A nanobody against a Paenibacillus AraC effector-binding domain

Our target was an AraC effector-binding domain-containing protein from Paenibacillus, possibly just one domain of it: MSSQLIQKSFGIVGLRRSCTFKEYPVAVPAARAAFEAYKNELSGECNTELIVYAMSEEAVHPDRQERFAVGVMMMKPDRLPNGLEYIEIRDQWFAAVVYRGPIAGIGKGYSNIHEYIRARKGREDKTSFVVELYDRRFHPDAEESEMEIYVPVVMEL

The binder began as this 125-residue nanobody: QVQLVESGGGSVQAGGSLRLSCAASGNISKLNFMGWFRQGPGKEREGVASIRLSDGNAYYTDSVKGRFTISQDNAKNTIYLQMNSLKPEDTAMYFCAGYRFSSGGYPGGLSTIYWGRGTQVTVSS

Predicted starting complex, target first:
Amino acid sequence: MSSQLIQKSFGIVGLRRSCTFKEYPVAVPAARAAFEAYKNELSGECNTELIVYAMSEEAVHPDRQERFAVGVMMMKPDRLPNGLEYIEIRDQWFAAVVYRGPIAGIGKGYSNIHEYIRARKGREDKTSFVVELYDRRFHPDAEESEMEIYVPVVMEL
Amino acid sequence: QVQLVESGGGSVQAGGSLRLSCAASGNISKLNFMGWFRQGPGKEREGVASIRLSDGNAYYTDSVKGRFTISQDNAKNTIYLQMNSLKPEDTAMYFCAGYRFSSGGYPGGLSTIYWGRGTQVTVSS
Repeated sequence: MSSQLIQKSFGIVGLRRSCTFKEYPVAVPAARAAFEAYKNELSGECNTELIVYAMSEEAVHPDRQERFAVGVMMMKPDRLPNGLEYIEIRDQWFAAVVYRGPIAGIGKGYSNIHEYIRARKGREDKTSFVVELYDRRFHPDAEESEMEIYVPVVMEL
Repeated sequence: QVQLVESGGGSVQAGGSLRLSCAASGNISKLNFMGWFRQGPGKEREGVASIRLSDGNAYYTDSVKGRFTISQDNAKNTIYLQMNSLKPEDTAMYFCAGYRFSSGGYPGGLSTIYWGRGTQVTVSS
């Protein structure tokens, strides 16, 4: 498992939500459940699921407001069902890793990325999104499971 | 192979109380959180409360803080939701869920969510 720099542009159709930091363990599963009901209204393949987290300048504490979205990677549709939003990421640089293993160990993927950024004296782009990407490689309890983590970075010195 | 069975729903007047129960069975070692979620008529399913099974640490959505309490009985693989000071807005189908959620200081982690069939709570004004 090794982190690398990538530049990506893509679209997300999903449900945007907010919560406090301490509410994440309730809010994320709820958003996933709510989005599942909308999948039947989307015309196209929903093969790549995403969770995206808006970055924050504020230090983490239980009452910090968080903004996130759950959805699928797709091109902007002509029409969106009520309740869904389109989020566009354009020419964003990421420190990225393919995390292999059960999802319970996802923290190892994040630690690898943060160490990678620190070792290069890079800085996170607090105006962008952390991205978790899930596709057919993902099997939550399996040692062979793969998913991708993108942490946004600034490529200026 | 996780089964979740809710009970304790019913009708109550505003200001009243109800206690929901959810018993888990099957391969429950796959879970590190259980929680309560609800869906009102014509609304999206929303979170209510969750509990980390290893230590009983509880998490709540803002709309229920101070009124609802989630708890667990490890010996019975059961969680509870004590609902006090109920309001008509709390009327919904309440679902038990079991899942994994990352505890490594980062929010996230997509995993299978196991759902119960739900129990109806109705709060009349």

The site centred on a helical stretch of the target, where Tyr24, Pro25, Val26, Val28 and Pro29 formed a largely nonpolar surface, flanked by the charged Lys22, Glu23 and Arg32. Nearby strands supplied Tyr53, Glu132 and Tyr134, and a loop supplied Asp141. The nanobody's CDR3 reached both the helix and the strands, while CDR1, CDR2 and the framework also met the helix. Numbering runs sequentially along each chain, not by an antibody scheme.

All structures and outcomes here were computed predictions, not measurements. Each candidate was made from, and compared with, the best sequence so far, which I'll call the working design.

1. Next to the starting nanobody, the L110Y+I113V candidate was predicted to bind far worse. In CDR3, Leu110 had rested against target Arg32, Glu49, Ile51, Tyr134 and Phe138, and Ile113 against target Pro29 and Arg32. Afterwards the binder could not be placed reliably. Tyrosine may have been too bulky, but the two swaps could not be judged separately.

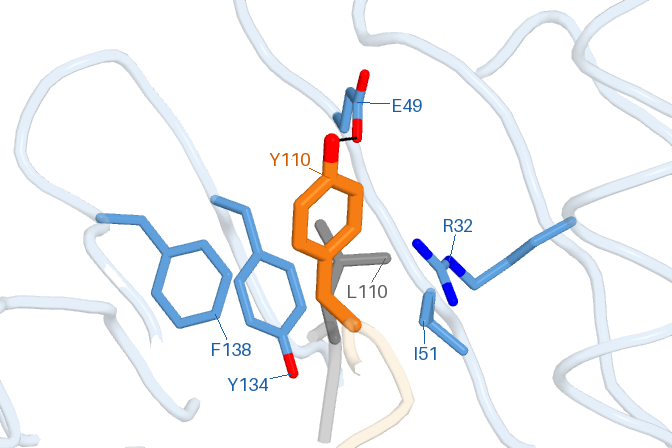
L110Y beside target Arg32, Ile51 and Tyr134, with the old side chain gray, the new one orange and target residues blue. In every panel, a dashed line is a polar contact in that particular model; the text goes by what most predictions agree on, which may be fewer bonds.

2. The binder with F101M+G104V outbound the starting nanobody in the prediction and became the working design. In CDR3, Met101 covered the same target residues as phenylalanine had: Tyr24, Pro25, Val28 and Pro29. Position 104 made no lasting contact either way, while binder Leu110 shifted from target Tyr134 and Phe138 toward Pro29. Flexible methionine may have fitted the helix better, or valine may have restrained the loop.

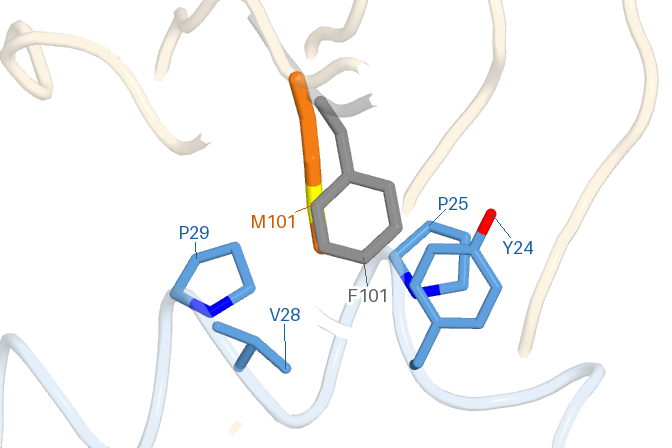
F101M among target Tyr24, Pro25, Val28 and Pro29.

3. With L110I, the modelled binder appeared to hold the target about as tightly, so leucine stayed. Isoleucine kept the backbone hydrogen bond to target Arg32 and the packing on Pro29, but no longer packed on Val28 or Arg32. New contacts from binder Arg100 to target Pro140 and Asp141 may have compensated.

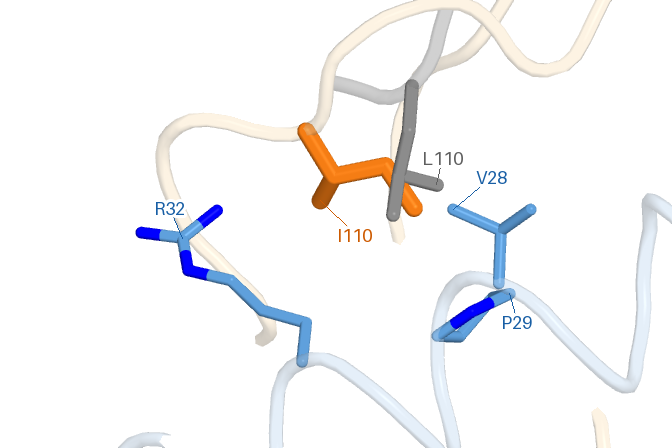
L110I with target Val28, Pro29 and Arg32.

4. Compared with the working design, the S111G candidate was predicted to bind better, and it was carried forward. Binder Ser111 had touched target Pro140 and made a backbone hydrogen bond to Arg32, and glycine kept only the bond. The contacts did not explain the gain, though glycine may have let CDR3 turn with less strain.

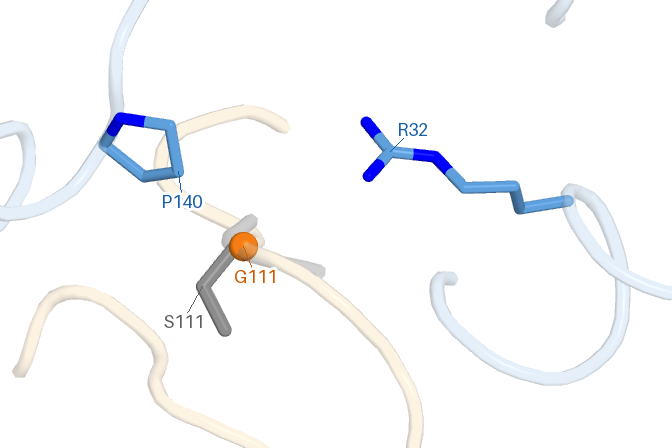
S111G with target Arg32 and Pro140.

5. The binder with G108H+G111S underperformed the working design in predicted binding. Where binder Gly108 had offered a backbone hydrogen bond to target Glu132, histidine bonded to Tyr53 and Glu132 and leaned on target Tyr110. However, binder Leu110 lost its hold on target Val28 and Pro29 and its bond to Arg32. Restoring Ser111 also undid the previous gain, so histidine was not necessarily to blame.

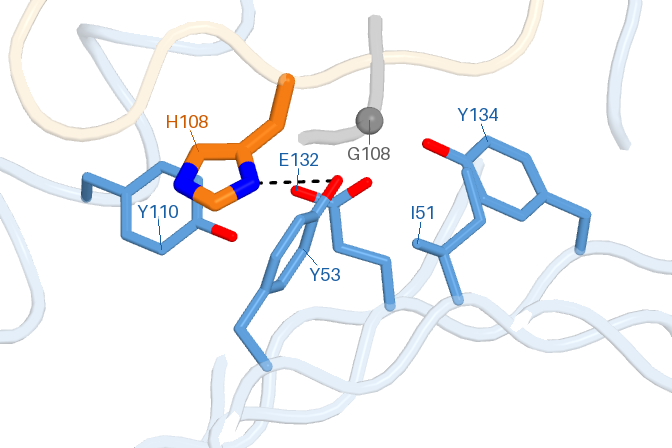
G108H among target Tyr53, Tyr110 and Glu132.

6. With Y99W+G105A, the binder was expected to bind far less tightly. In CDR3, Tyr99 had packed on target Pro29 and hydrogen-bonded to the backbone of Pro25, while Gly105 only grazed target Phe21. No dependable arrangement emerged for the new complex. Tryptophan may have crowded the helix, or alanine may have distorted the loop.

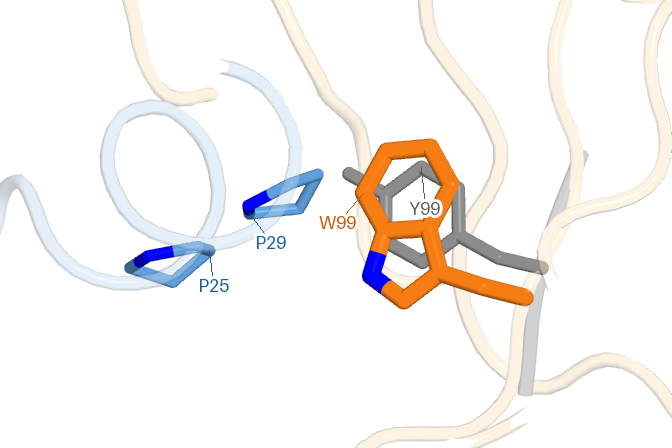
Y99W beside target Pro25 and Pro29.

7. Next to the working design, the Y99F candidate bound about equally well in the prediction, and tyrosine remained. Removing the hydroxyl cost the hydrogen bond to target Pro25, but the ring still lay on Pro29. That suggested the ring's packing mattered more than the bond.

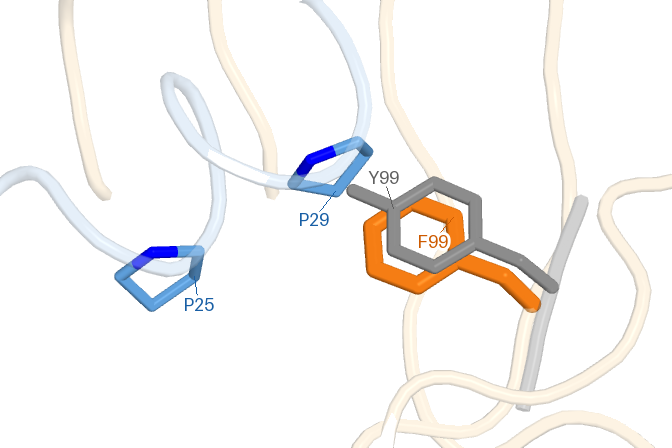
Y99F beside target Pro25 and Pro29.

8. The binder with Y106F+G109Q fell far short of the working design in computed binding. Binder Phe106 kept tyrosine's contact with target Tyr110 and added Gly107. Binder Gly109 had made a backbone hydrogen bond to target Tyr134, whereas glutamine merely brushed that residue and its surroundings. A backbone bond between binder Asp62 and target Glu23 also disappeared. Position 109 may have suited a side chain poorly, although neither swap was tested alone.

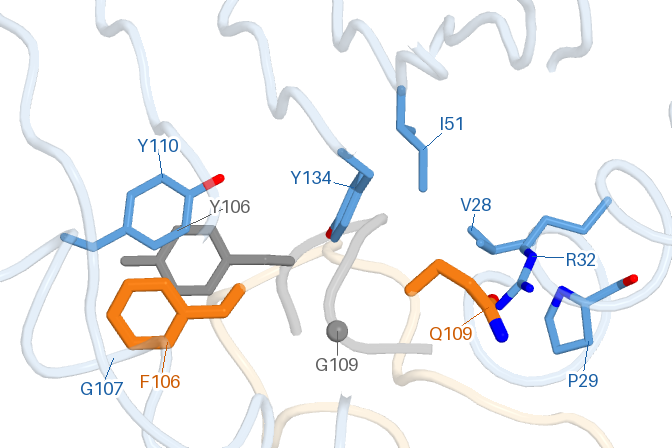
Y106F+G109Q with target Gly107, Tyr110 and Tyr134.

9. With K30R+Y59V, the binder was predicted to bind more tightly, and both swaps joined the working design. In CDR1, Lys30 had by now scarcely reached target Asp141, whereas the longer arginine formed a salt bridge with it. In CDR2, Val59 traded tyrosine's contact with target Pro25 for Lys22 and Val26. Binder Ser50 also settled on Val26, and framework Lys65 left the like-charged target Lys22 to pair with Glu23. Better charge pairing and closer packing could each have contributed.

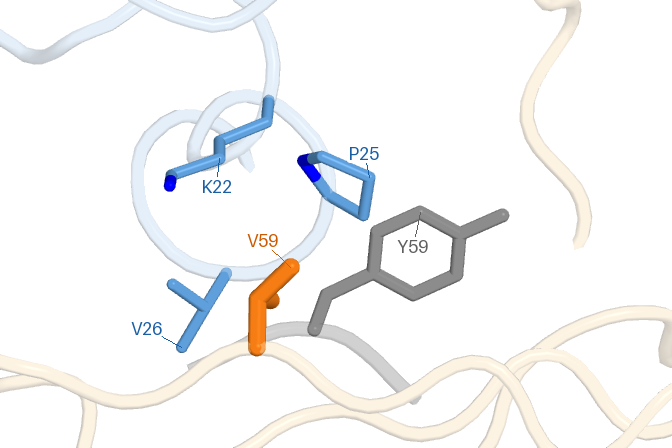
Y59V with target Lys22, Pro25 and Val26.

10. Set against the working design, the R100W+L110S candidate was computed to bind about equally well and was not kept. Binder Arg100 had touched target Ala104, and tryptophan spread onto the nonpolar Ile103 and Ile106 too. Binder Ser110 gave up leucine's packing on the helix but hydrogen-bonded with target Arg32 and Tyr134. Both swaps may have been neutral, or one may have offset the other.

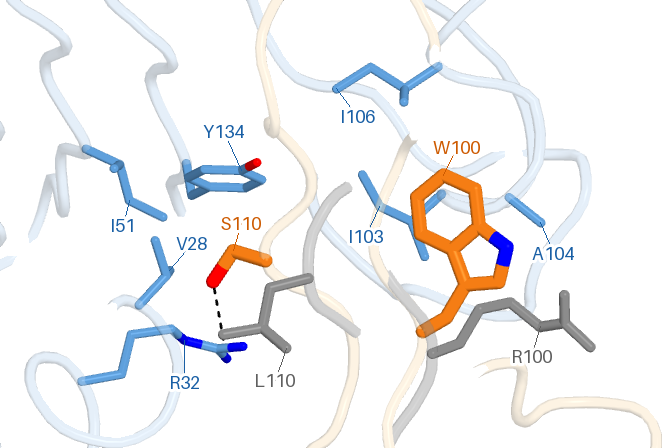
R100W+L110S with target Arg32, Ile103, Ala104, Ile106 and Tyr134.

11. The binder with G109R+L110Y was predicted to underperform the working design by a wide margin. Replacing the lightly touching Gly109 with arginine brought a salt bridge to target Glu49 and packing on Tyr134 and Phe138, but put a positive charge near Arg32. Binder Tyr110 still met target Pro29 and Arg32, without leucine's Val28 contact or backbone bond. Repulsion, bulk or lost loop flexibility could have outweighed the new contacts.

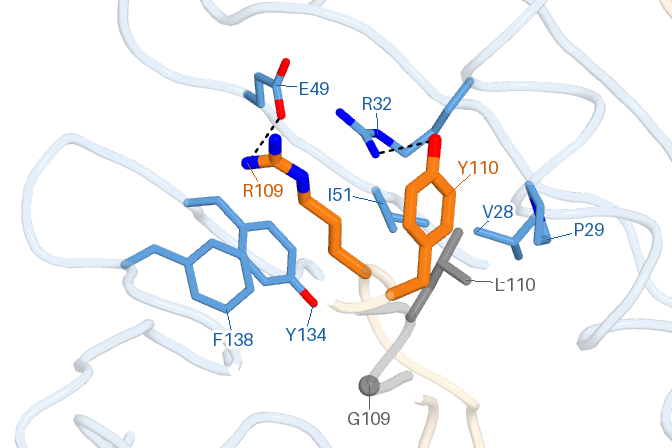
G109R+L110Y among target Pro29, Arg32, Glu49 and Tyr134.

12. With Y106P+Y114W, the modelled binder appeared to bind about as tightly, and the working design stood. Binder Tyr106, by then against target Tyr53 and Val130, gave way to a proline against Phe21 and Tyr24, perhaps an even exchange of nonpolar contacts. Binder position 114 had no consistent partner before or after.

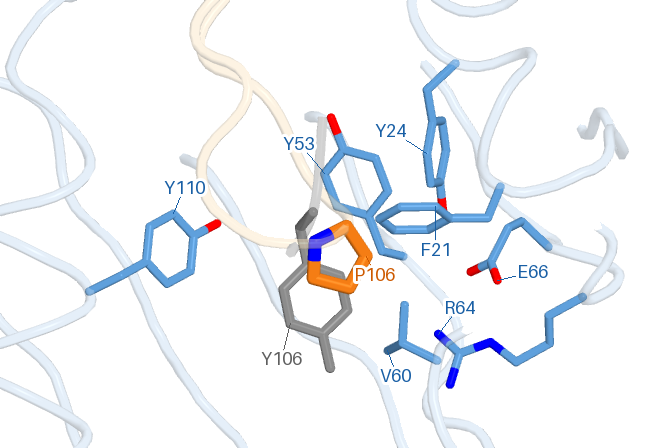
Y106P with target Phe21, Tyr24 and Tyr53.

13. Next to the working design, the S50Q candidate was predicted to bind far worse. This CDR2 position still packed on target Pro25 and Val26, but binder Val59 lost Val26, and binder Lys65 lost its salt bridge to Glu23. The longer glutamine probably needed more room than the helix allowed, pushing its neighbours off the target.

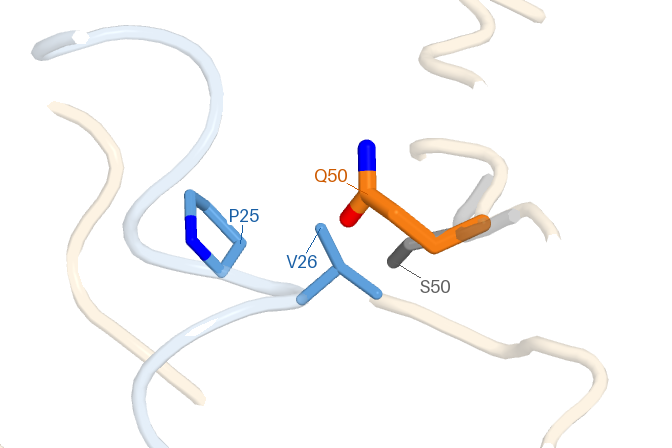
S50Q beside target Pro25 and Val26.

14. The binder with R30L+I113R trailed far behind the working design in computed binding. Binder Leu30 touched target Asp141 but could not form arginine's salt bridge. Binder Ile113 had packed on target Pro29 and Arg32, and its replacement lost Pro29 and set a like charge beside Arg32. The bridge from binder Lys65 to target Glu23 went too. Both swaps plausibly worsened the charge match.

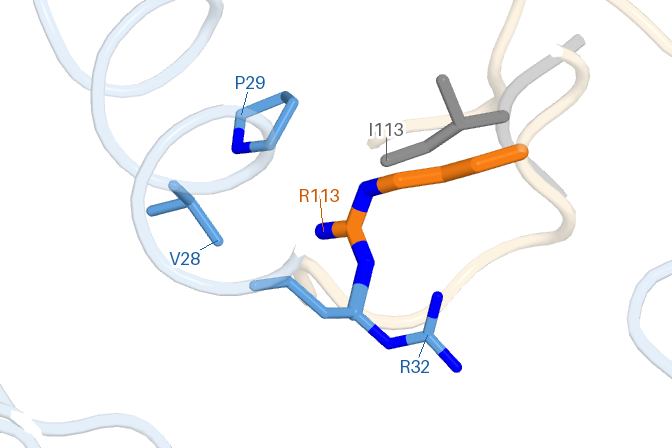
I113R with target Val28, Pro29 and Arg32.

15. With F33L, the binder was expected to bind about as tightly, and phenylalanine stayed. In CDR1, leucine covered target Pro25 as the ring had, although binder Ser50 slipped off target Val26. A smaller nonpolar side chain seemed sufficient here.

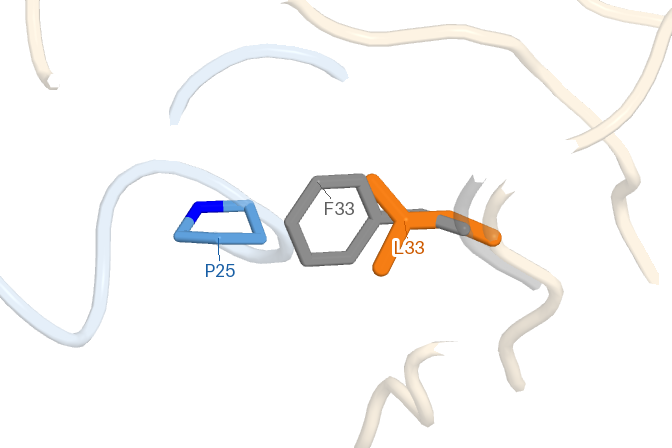
F33L beside target Pro25.

16. Compared with the working design, the P107Y candidate bound about equally well in the prediction and was set aside. Binder Pro107 had packed on target Tyr24 and Tyr53, with a backbone hydrogen bond to the latter. Tyrosine retained only the Tyr53 packing, but reached target Tyr110 and Val130, which may have balanced the losses.

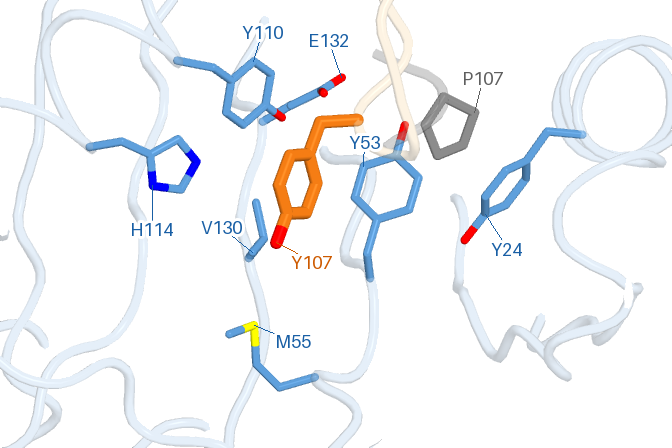
P107Y among target Tyr24, Tyr53, Tyr110 and Val130.

17. The binder with R30H+Y99E was predicted to underperform the working design greatly. The swaps removed the arginine that paired with target Asp141 and the ring that lay on target Pro29, and no trustworthy placement remained. A charged glutamate would probably suit that nonpolar patch poorly, but its effect could not be separated from histidine's.

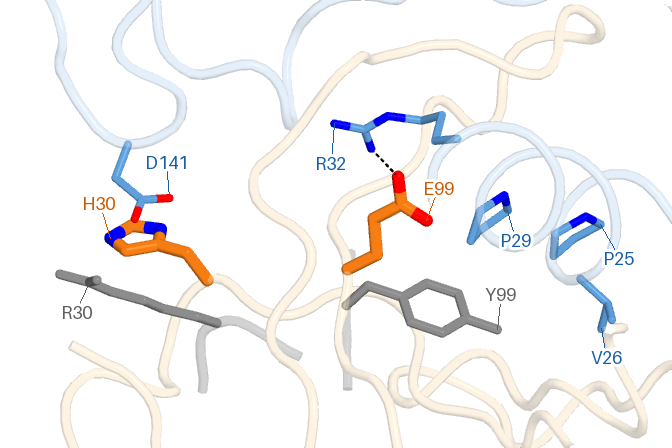
R30H+Y99E with target Pro25, Pro29 and Asp141.

The best design overall was candidate 9, carrying K30R+Y59V+F101M+G104V+S111G. It was predicted to bind far better than the starting nanobody, with a confidently modelled interface.

Its sequence was: QVQLVESGGGSVQAGGSLRLSCAASGNISRLNFMGWFRQGPGKEREGVASIRLSDGNAVYTDSVKGRFTISQDNAKNTIYLQMNSLKPEDTAMYFCAGYRMSSVGYPGGLGTIYWGRGTQVTVSS

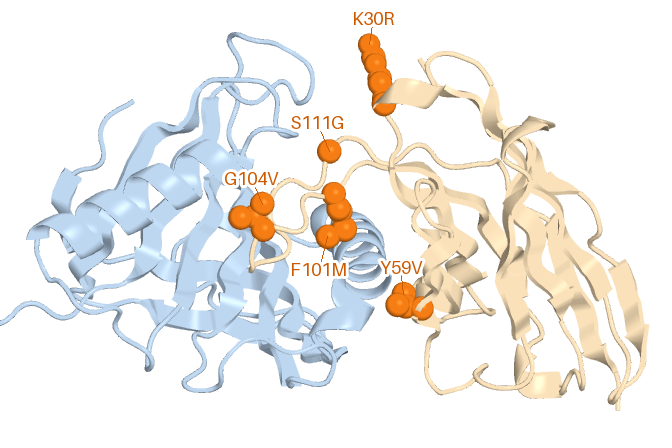
The whole final complex, with the target pale blue, the binder pale orange and side chains that differ from the start as orange spheres.

So what did this target want? The predictions favored nonpolar cover over its helix from Tyr24 to Pro29, supplied by binder Phe33, Phe37, Val59, Tyr99, Met101, Leu110 and Ile113. Leucine served about as well at 33, phenylalanine at 99 and isoleucine at 110. Small residues were preferred at two binder positions, serine at 50 and glycine at 111, whereas 106 and 107 accepted quite different shapes. Around that core, the favored design paired opposite charges: binder Arg30 with target Asp141, binder Glu44 with target Arg17, and binder Lys65 with target Glu23.

The clearest thing to avoid was a longer side chain such as glutamine at binder position 50. Less certainly, because those swaps came in pairs, the predictions disfavored tryptophan or glutamate at 99, tyrosine at 110, long side chains in place of Gly109, losing the positive charge at 30, and adding one beside target Arg32.